A nanobody against RhaR

A phenylalanine projects from a helix near the C-terminal end of RhaR, a bacterial transcriptional activator. With a neighboring tyrosine and leucine it forms a greasy patch, flanked by polar residues, where our nanobody is modelled to sit.

Target sequence: MSGSEGRFAEVLAGVTASLGQAHSIDALAERAAMSRRNFTRHFRQATGTSFKQWLLNQRLAHAQGLLEKSAASIDVVAQEAGFGTALSLRQHFRAHLQTSPSAYRKLFRQQLGPVGES

Starting nanobody: QVQLVESGGGSVQAGGSLRLSCAASGYTPSIFLMAWFRQAPGKGDERVAVISRRTGSTNYADSVKGRFTISQDNAKNTVYLQMNSLKPEDTALYYCASRSTSPGAKLRMNWGQGTQVTVSS

This is the structural model for those sequences.
């Protein structure tokens, strides 16, 4: 029904505007006027992934943006992007980018010539 | 493995514009950064622009800021360098580079062979 689709889109926009906050599937489903099961199924159909994985990807993008555009400490980046701790942020950066947040920041801002290092 | 092929180089008079392209092929989902470098005669390599695949954020060398624009079309695995207000000192071999993940948790740096840009006064 188009009303449920409109609420779903509004719920997603709300999550992307507040990535630093905790989000529960049950609360989001209620806001979208859906059961948890229907919300989970609809989410995968709409985004191609689970809510958990989608949220992680959104949080990684936000952390990358903070590293790219600011001098905020790694602790602040982790907190604002919704990872909570620098340890959690480092673990996810290693898993997805095979580098640390600090090394990523340096790489993005570096103006040196090509270097064949990891 | 990632392979990078540049195109769009050539000769142009000062004040002119050129648009370079860099097409990536191979295991492209592993790429998280793309960059343009240049090698001018008698100078070391300079990274002129970088773009983050995930965020779209860019960074530029001071020498080209305001004149060059890096952009990407992730559906085509291609990055572009729009070069406006070209100066003779922009004459260089321009090549693209990528940073990617690989098995074994080692970062990889891949380079293209480059495309020549010559700016005459």
């Amino acid at each position: 029904m188009s009303g449920s689709e409109g609420r779903f889109a509004e719920v997603l926009a709300g999550v992307t505007a507040s990535l630093g906050q905790a989000h529960s599937i049950d609360a989001l489903a209620e806001r979208a006027a859906m059961s948890r099961r229907n919300f989970t199924r609809h989410f995968r159909q709409a985004t191609g992934t689970s809510f958990k994985q989608w949220l992680l990807n959104q949080r990684l993008a936000h952390a990358q943006g903070l590293l790219e555009k600011s001098a905020a400490s790694i602790d602040v980046v982790a907190q604002e992007a919704g990872f909570g701790t620098a340890l959690s942020l480092r673990q996810h950066f290693r898993a997805h980018l095979q580098t640390s947040p600090s090394a990523y920041r340096k790489l993005f801002r570096q103006q040196l010539g090509p270097v064949g290092e990891s | 493995q990632v392979q990078l092929v540049e195109s769009g180089g050539g000769s142009v008079q000062a004040g002119g514009s050129l648009r370079l392209s860099c097409a990536a092929s191979g295991y492209t989902p592993s790429i998280f950064l793309m960059a343009w470098f240049r090698q001018a005669p008698g100078k070391g390599d300079e990274r002129v622009a970088v773009i983050s695949r995930r965020t779209g954020s860019t960074n530029y060398a001071d020498s080209v800021k305001g004149r060059f624009t890096i952009s990407q079309d992730n559906a085509k695995n291609t990055v572009y360098l729009q070069m406006n207000s070209l100066k003779p000192e922009d004459t260089a071999l321009y090549y693209c580079a990528s940073r990617s993940t690989s098995p074994g948790a080692k970062l990889r740096m891949n380079w293209g062979q480059g495309t020549q840009v010559t700016v005459s006064s």

Every structure and binding effect here is calculated, and none is measured. Numbering runs sequentially along each chain, without an antibody scheme. Changes are always in the binder, and each trial is judged against the incumbent, the best design so far.

Q: Binder T55, in CDR2, lies against target A61, Q64 and E68 and hydrogen-bonds to E68. What does T55→S do?

A: It is predicted to be deleterious. Serine keeps the hydrogen bond but loses the packing, which suggests that threonine's methyl group matters.

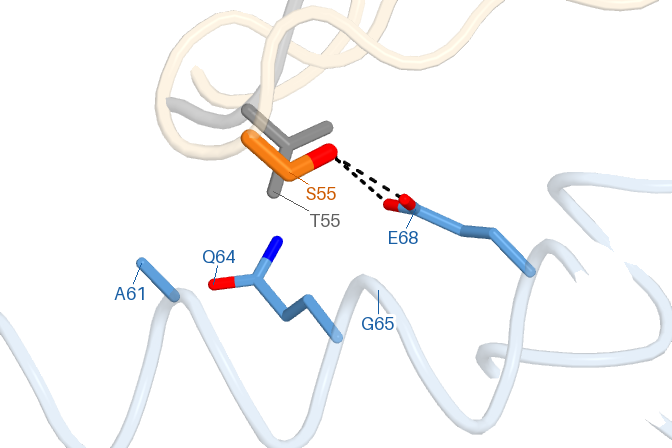
T55→S beside target A61, Q64 and E68, with the old side chain gray, the new one orange and the target blue. These views use one predicted model apiece and draw its polar contacts as dashes; the discussion ignores those that don't recur across predictions.

Q: Nearby, S57 hydrogen-bonds to target E68 and touches E68 and F108, our phenylalanine. What about S57→T?

A: The prediction is neutral. Threonine keeps those contacts and also reaches target K69, without evident gain. S57 stays.

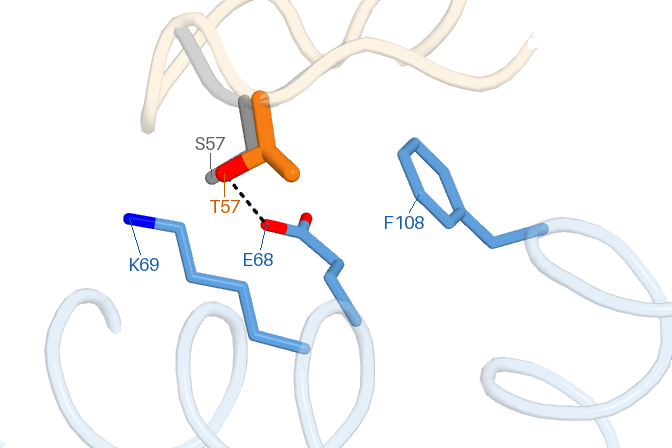
S57→T with target E68, K69 and F108.

Q: R99, in CDR3, rests against target L107. How does R99→W fare?

A: This change is computed to be favorable, and W99 enters the incumbent. Tryptophan meets the same leucine, while binder M109 gains contact with target P114. An aromatic face probably suits the leucine better than a charged side chain does.

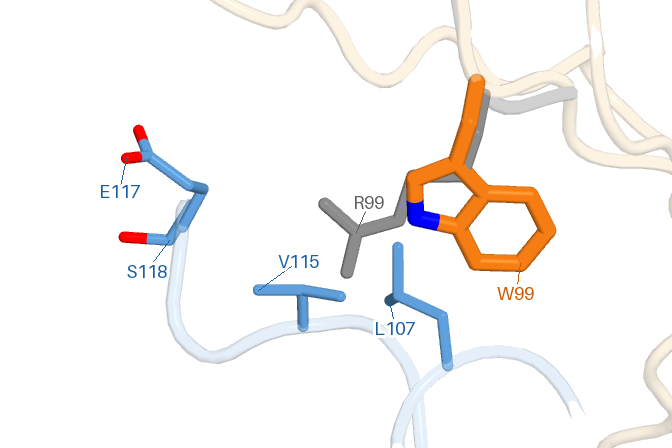
R99→W near target L107, V115 and E117.

Q: Suppose we combine T55→S, T58→I, N59→D and S102→R. T55 bonds to target E68, T58 grazes F108, N59 touches F108 and bonds to the F108 and R109 backbone, and S102's backbone bonds to Q98. What follows?

A: The set is predicted to be strongly deleterious, with no reliable placement of the binder. Aspartate cannot donate side-chain hydrogen bonds as asparagine does, a possible cost, though blame cannot be assigned.

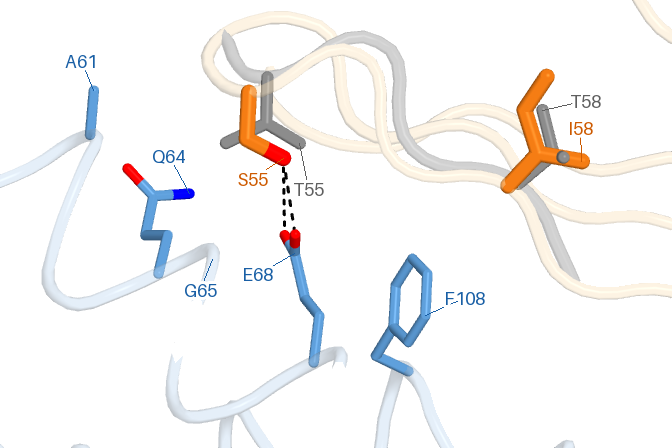
T55→S and T58→I with target Q64, E68 and F108.

Q: Take S57→Y, T101→P, A105→G and K106→T. S57 contacts target E68 and F108; in CDR3, T101 touches L97 and Q98, while A105 and K106 only brush Q98. Better or worse?

A: Together they are predicted to be beneficial, and all four are kept. Y57 gives up the hydrogen bond and lies along target G65, E68 and K69. P101 touches Q98, G105 still brushes it, and T106 bonds to it through the backbone. The ring may exploit the space over the target's glycine, and proline may steady the loop, but neither effect is isolated.

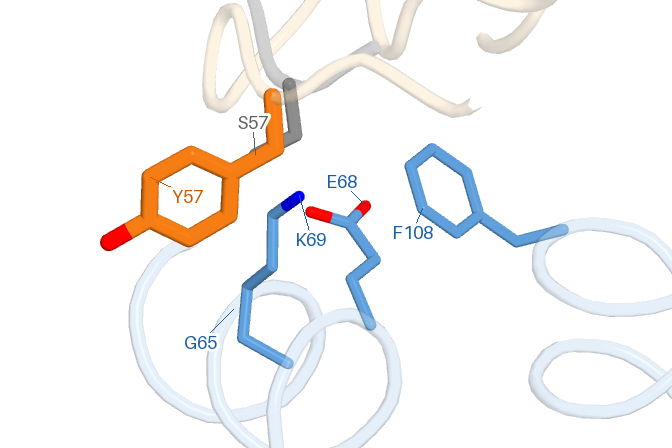
S57→Y with target G65, E68 and K69.

Q: With T106's backbone bonded to target Q98, what does T106→S do?

A: It comes out neutral in the prediction, and T106 remains. Serine makes the same backbone bond, which apparently needs no methyl group.

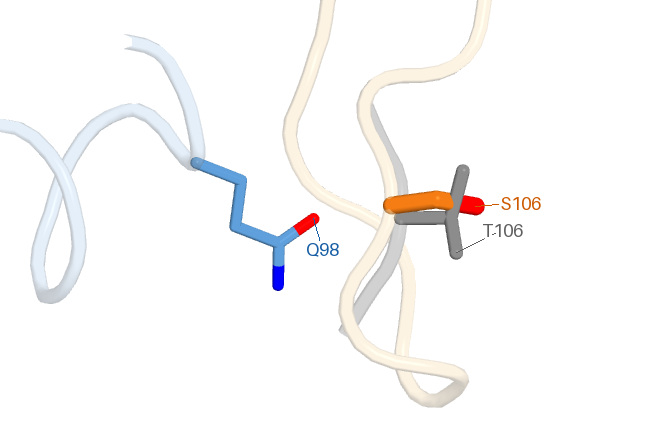
T106→S beside target Q98.

Q: Consider F32→P, R54→T, Y57→W and L107→A. F32, in CDR1, touches target L97 and Y104; R54 meets L60 and A61 and bonds to Q64; Y57 covers G65, E68 and K69; binder L107, in CDR3, touches Q98 and bonds to it through the backbone. The result?

A: The computed effect is strongly unfavorable, and the binding position becomes uncertain. Shrinking several side chains may strip away too much packing.

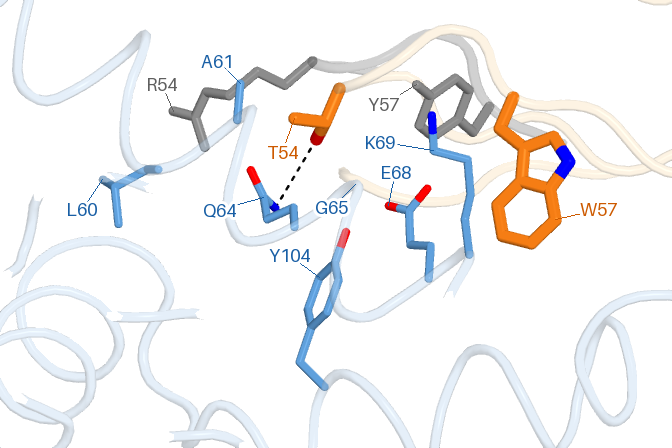
Y57→W and R54→T near target A61, Q64, E68 and K69.

Q: What of Y57→S, P101→T, L107→I and M109→K? Y57 lies along the target's E68 helix, P101 and binder L107 meet Q98, and CDR3's M109 touches P114 and V115.

A: This combination is predicted to be severely deleterious and yields no trustworthy complex. S57 and T101 were tolerated earlier, so suspicion falls partly on the branched isoleucine or the charged lysine.

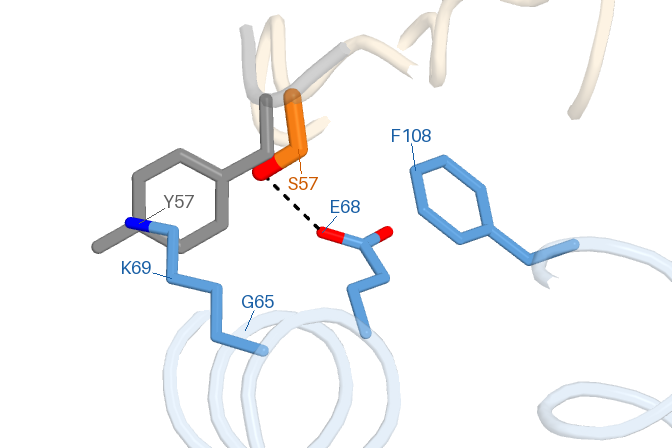
Y57→S with target G65, E68 and K69.

Q: F32 touches target L97 and Y104, its CDR1 neighbor L33 meets Y104, L107 and F108, and N59 bonds to the F108 and R109 backbone. What happens with F32→N, L33→F and N59→G?

A: They are computed to be highly unfavorable, and the binder sits differently. N32 hydrogen-bonds to target Y104, F33 extends its contacts to L112, and G59 holds nothing consistently. The additions apparently cannot replace the lost ring and backbone bonds.

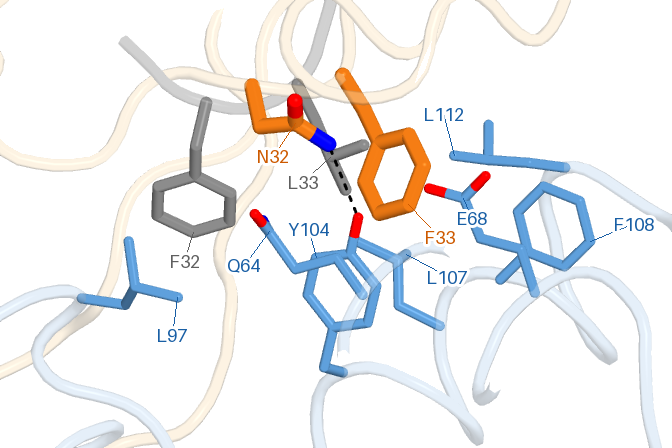
L33→F and F32→N with target L97, Y104, L107 and F108.

Q: W99 leans on target L107. In the present incumbent, what does W99→R do?

A: The reversal is predicted to be strongly deleterious. Arginine turns to target E117 and forms a salt bridge, and both it and binder L33 lose contact with target L107. Covering that leucine seems worth more than the ion pair.

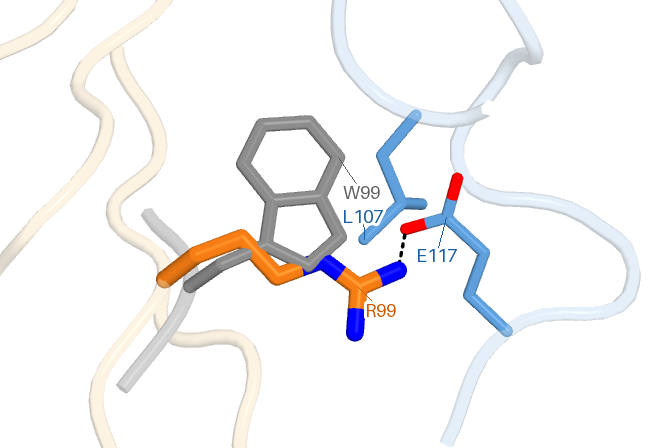
W99→R with target L107 and E117.

Q: Now take R54→P, W99→Y and M109→V. R54 touches target L60, A61 and Q64 and bonds to Q64, W99 meets L107, and M109 meets P114 and V115. Which way does it go?

A: The trio is computed to be favorable and becomes the incumbent. P54 touches only target A61, Y99 keeps an aromatic ring on L107, and V109 has no stable partner. Binder R47, in the framework, loses its bond to the target Q110 backbone. The contacts do not explain the gain; proline may stiffen CDR2.

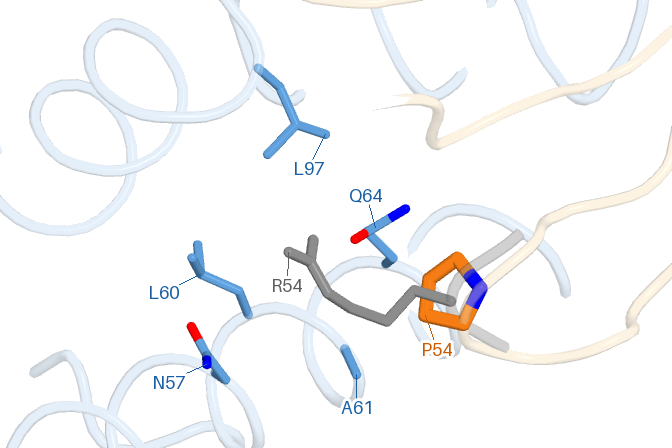
R54→P near target L60, A61 and Q64.

Q: How about F32→W, S52→F, T55→H and S102→A? F32 meets target L97 and Y104, CDR2's S52 and T55 both bond to E68, and S102's backbone bonds to Q98.

A: A strongly deleterious effect is predicted, with no dependable binding arrangement. Replacing both hydroxyls with rings plausibly crowds the glutamate, although the other changes may contribute.

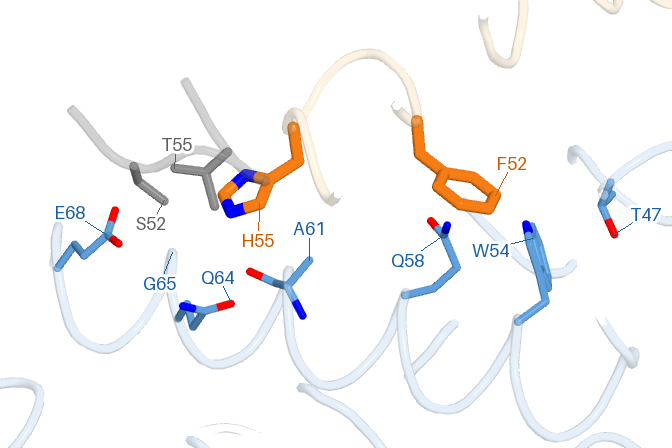
T55→H and S52→F near target Q64, G65 and E68.

Q: Binder L107 lies against target Q98 and bonds to it through the backbone. What does L107→N do?

A: It is computed to be unfavorable. Asparagine only skims target L97, Q98 and T99, and the bond disappears. Leucine's shape probably holds the loop where that bond can form.

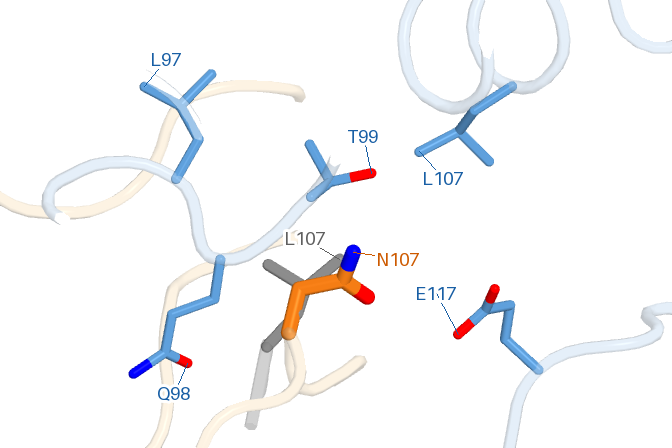
Binder L107→N with target L97, Q98 and T99.

Q: L33 sits among target Y104, L107 and F108, G105 brushes Q98, and binder L107 holds Q98. What comes of L33→Y, G105→P and L107→I?

A: The prediction is strongly unfavorable, and the complex cannot be modelled with confidence. Tyrosine may be too large for the patch, or proline and isoleucine may distort CDR3.

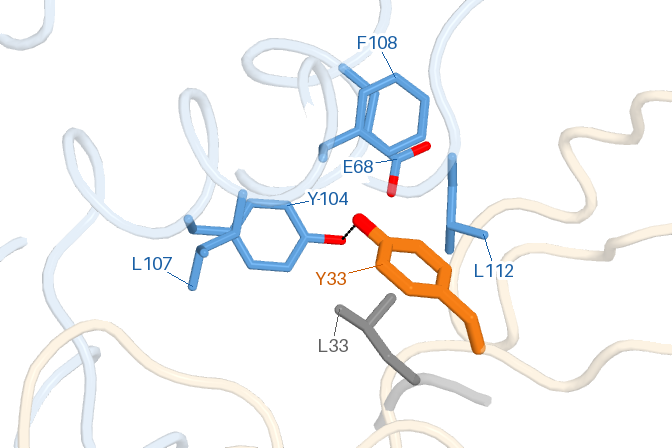
L33→Y with target Y104, L107 and F108.

Q: Consider V50→A, N59→M, Y99→F and L107→R. V50, in CDR2, touches target F108, N59 bonds to the backbone there, Y99 meets target L107, and binder L107 holds Q98. What should we expect?

A: These changes are predicted to be highly deleterious, leaving the binder's placement in doubt. Alanine offers F108 less surface, and methionine lacks the bonding amide. The mild tyrosine-to-phenylalanine swap cannot be judged in this company.

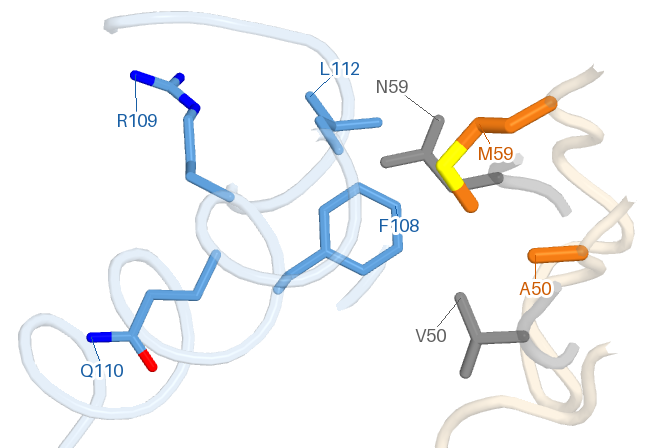
N59→M and V50→A near target F108 and R109.

Q: What about T55→S, N59→S, P101→L and S102→A? T55 bonds to target E68, N59 to the F108 and R109 backbone, and P101 and S102 engage Q98.

A: The set is computed to be strongly unfavorable, and no convincing complex emerges. T55→S already carries a predicted cost alone, and serine at 59 may be too short to reach the target backbone.

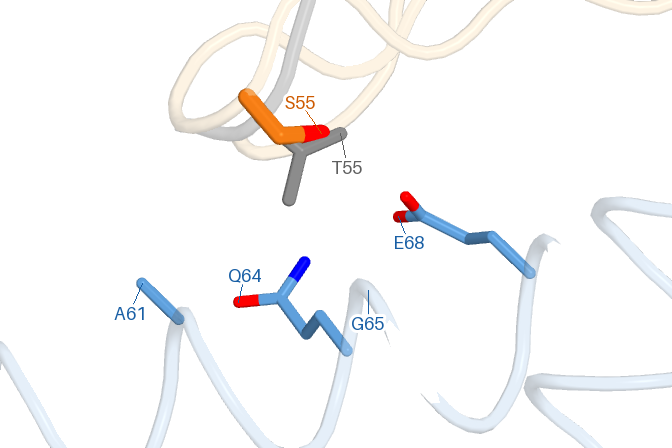
T55→S, overlaid on the earlier design's pose, with target A61, Q64 and E68.

Q: L33 contacts target Y104, L107 and F108. How does L33→M compare?

A: It is predicted to be neutral, so L33 stays. Methionine meets the same residues, and binder R47 regains its bond to the target Q110 backbone without clear benefit. A flexible nonpolar chain seems to serve as well as leucine.

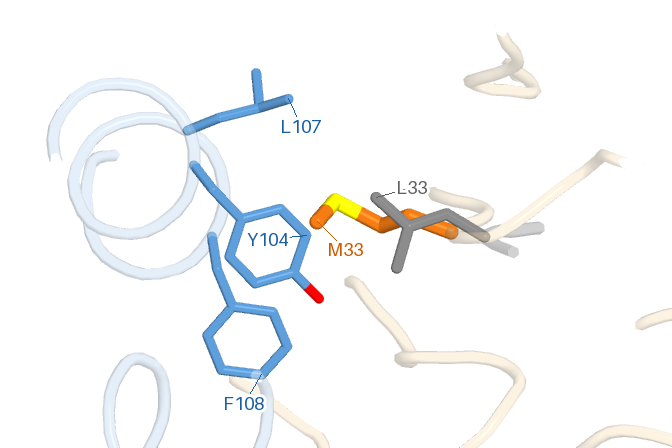
L33→M with target Y104, L107 and F108.

The best design overall carries R54→P, S57→Y, R99→Y, T101→P, A105→G, K106→T and M109→V. It is predicted to be far better than the start, with a confidently modelled interface.

Final nanobody: QVQLVESGGGSVQAGGSLRLSCAASGYTPSIFLMAWFRQAPGKGDERVAVISRPTGYTNYADSVKGRFTISQDNAKNTVYLQMNSLKPEDTALYYCASYSPSPGGTLRVNWGQGTQVTVSS

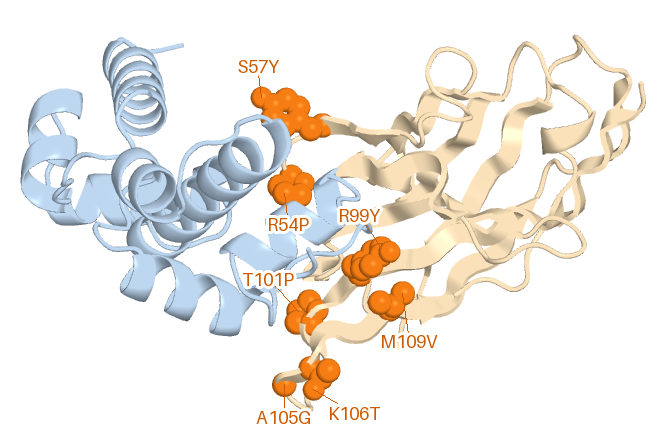
The final complex, with the target pale blue, the binder pale orange and side chains that differ from the start as orange spheres.

What, then, does this target want? The predictions favor nonpolar cover for target L97, Y104, L107 and F108, supplied by binder F32, leucine or methionine at 33, V50 and an aromatic ring at 99. Binder R47 and N59 fasten the patch's edge by bonding to the target backbone. Target E68 takes the hydroxyls of binder S52 and T55, with Y57 and P54 along the same helix. Target Q98 takes backbone bonds from binder positions 102, 106 and 107, with leucine preferred at 107 and threonine or serine at 106.

The predictions argue against serine at binder position 55, arginine at 99 and asparagine at 107. Less certainly, because these changes come only in groups, they discourage replacing F32 or N59 and putting rings at 33, 52 or 55.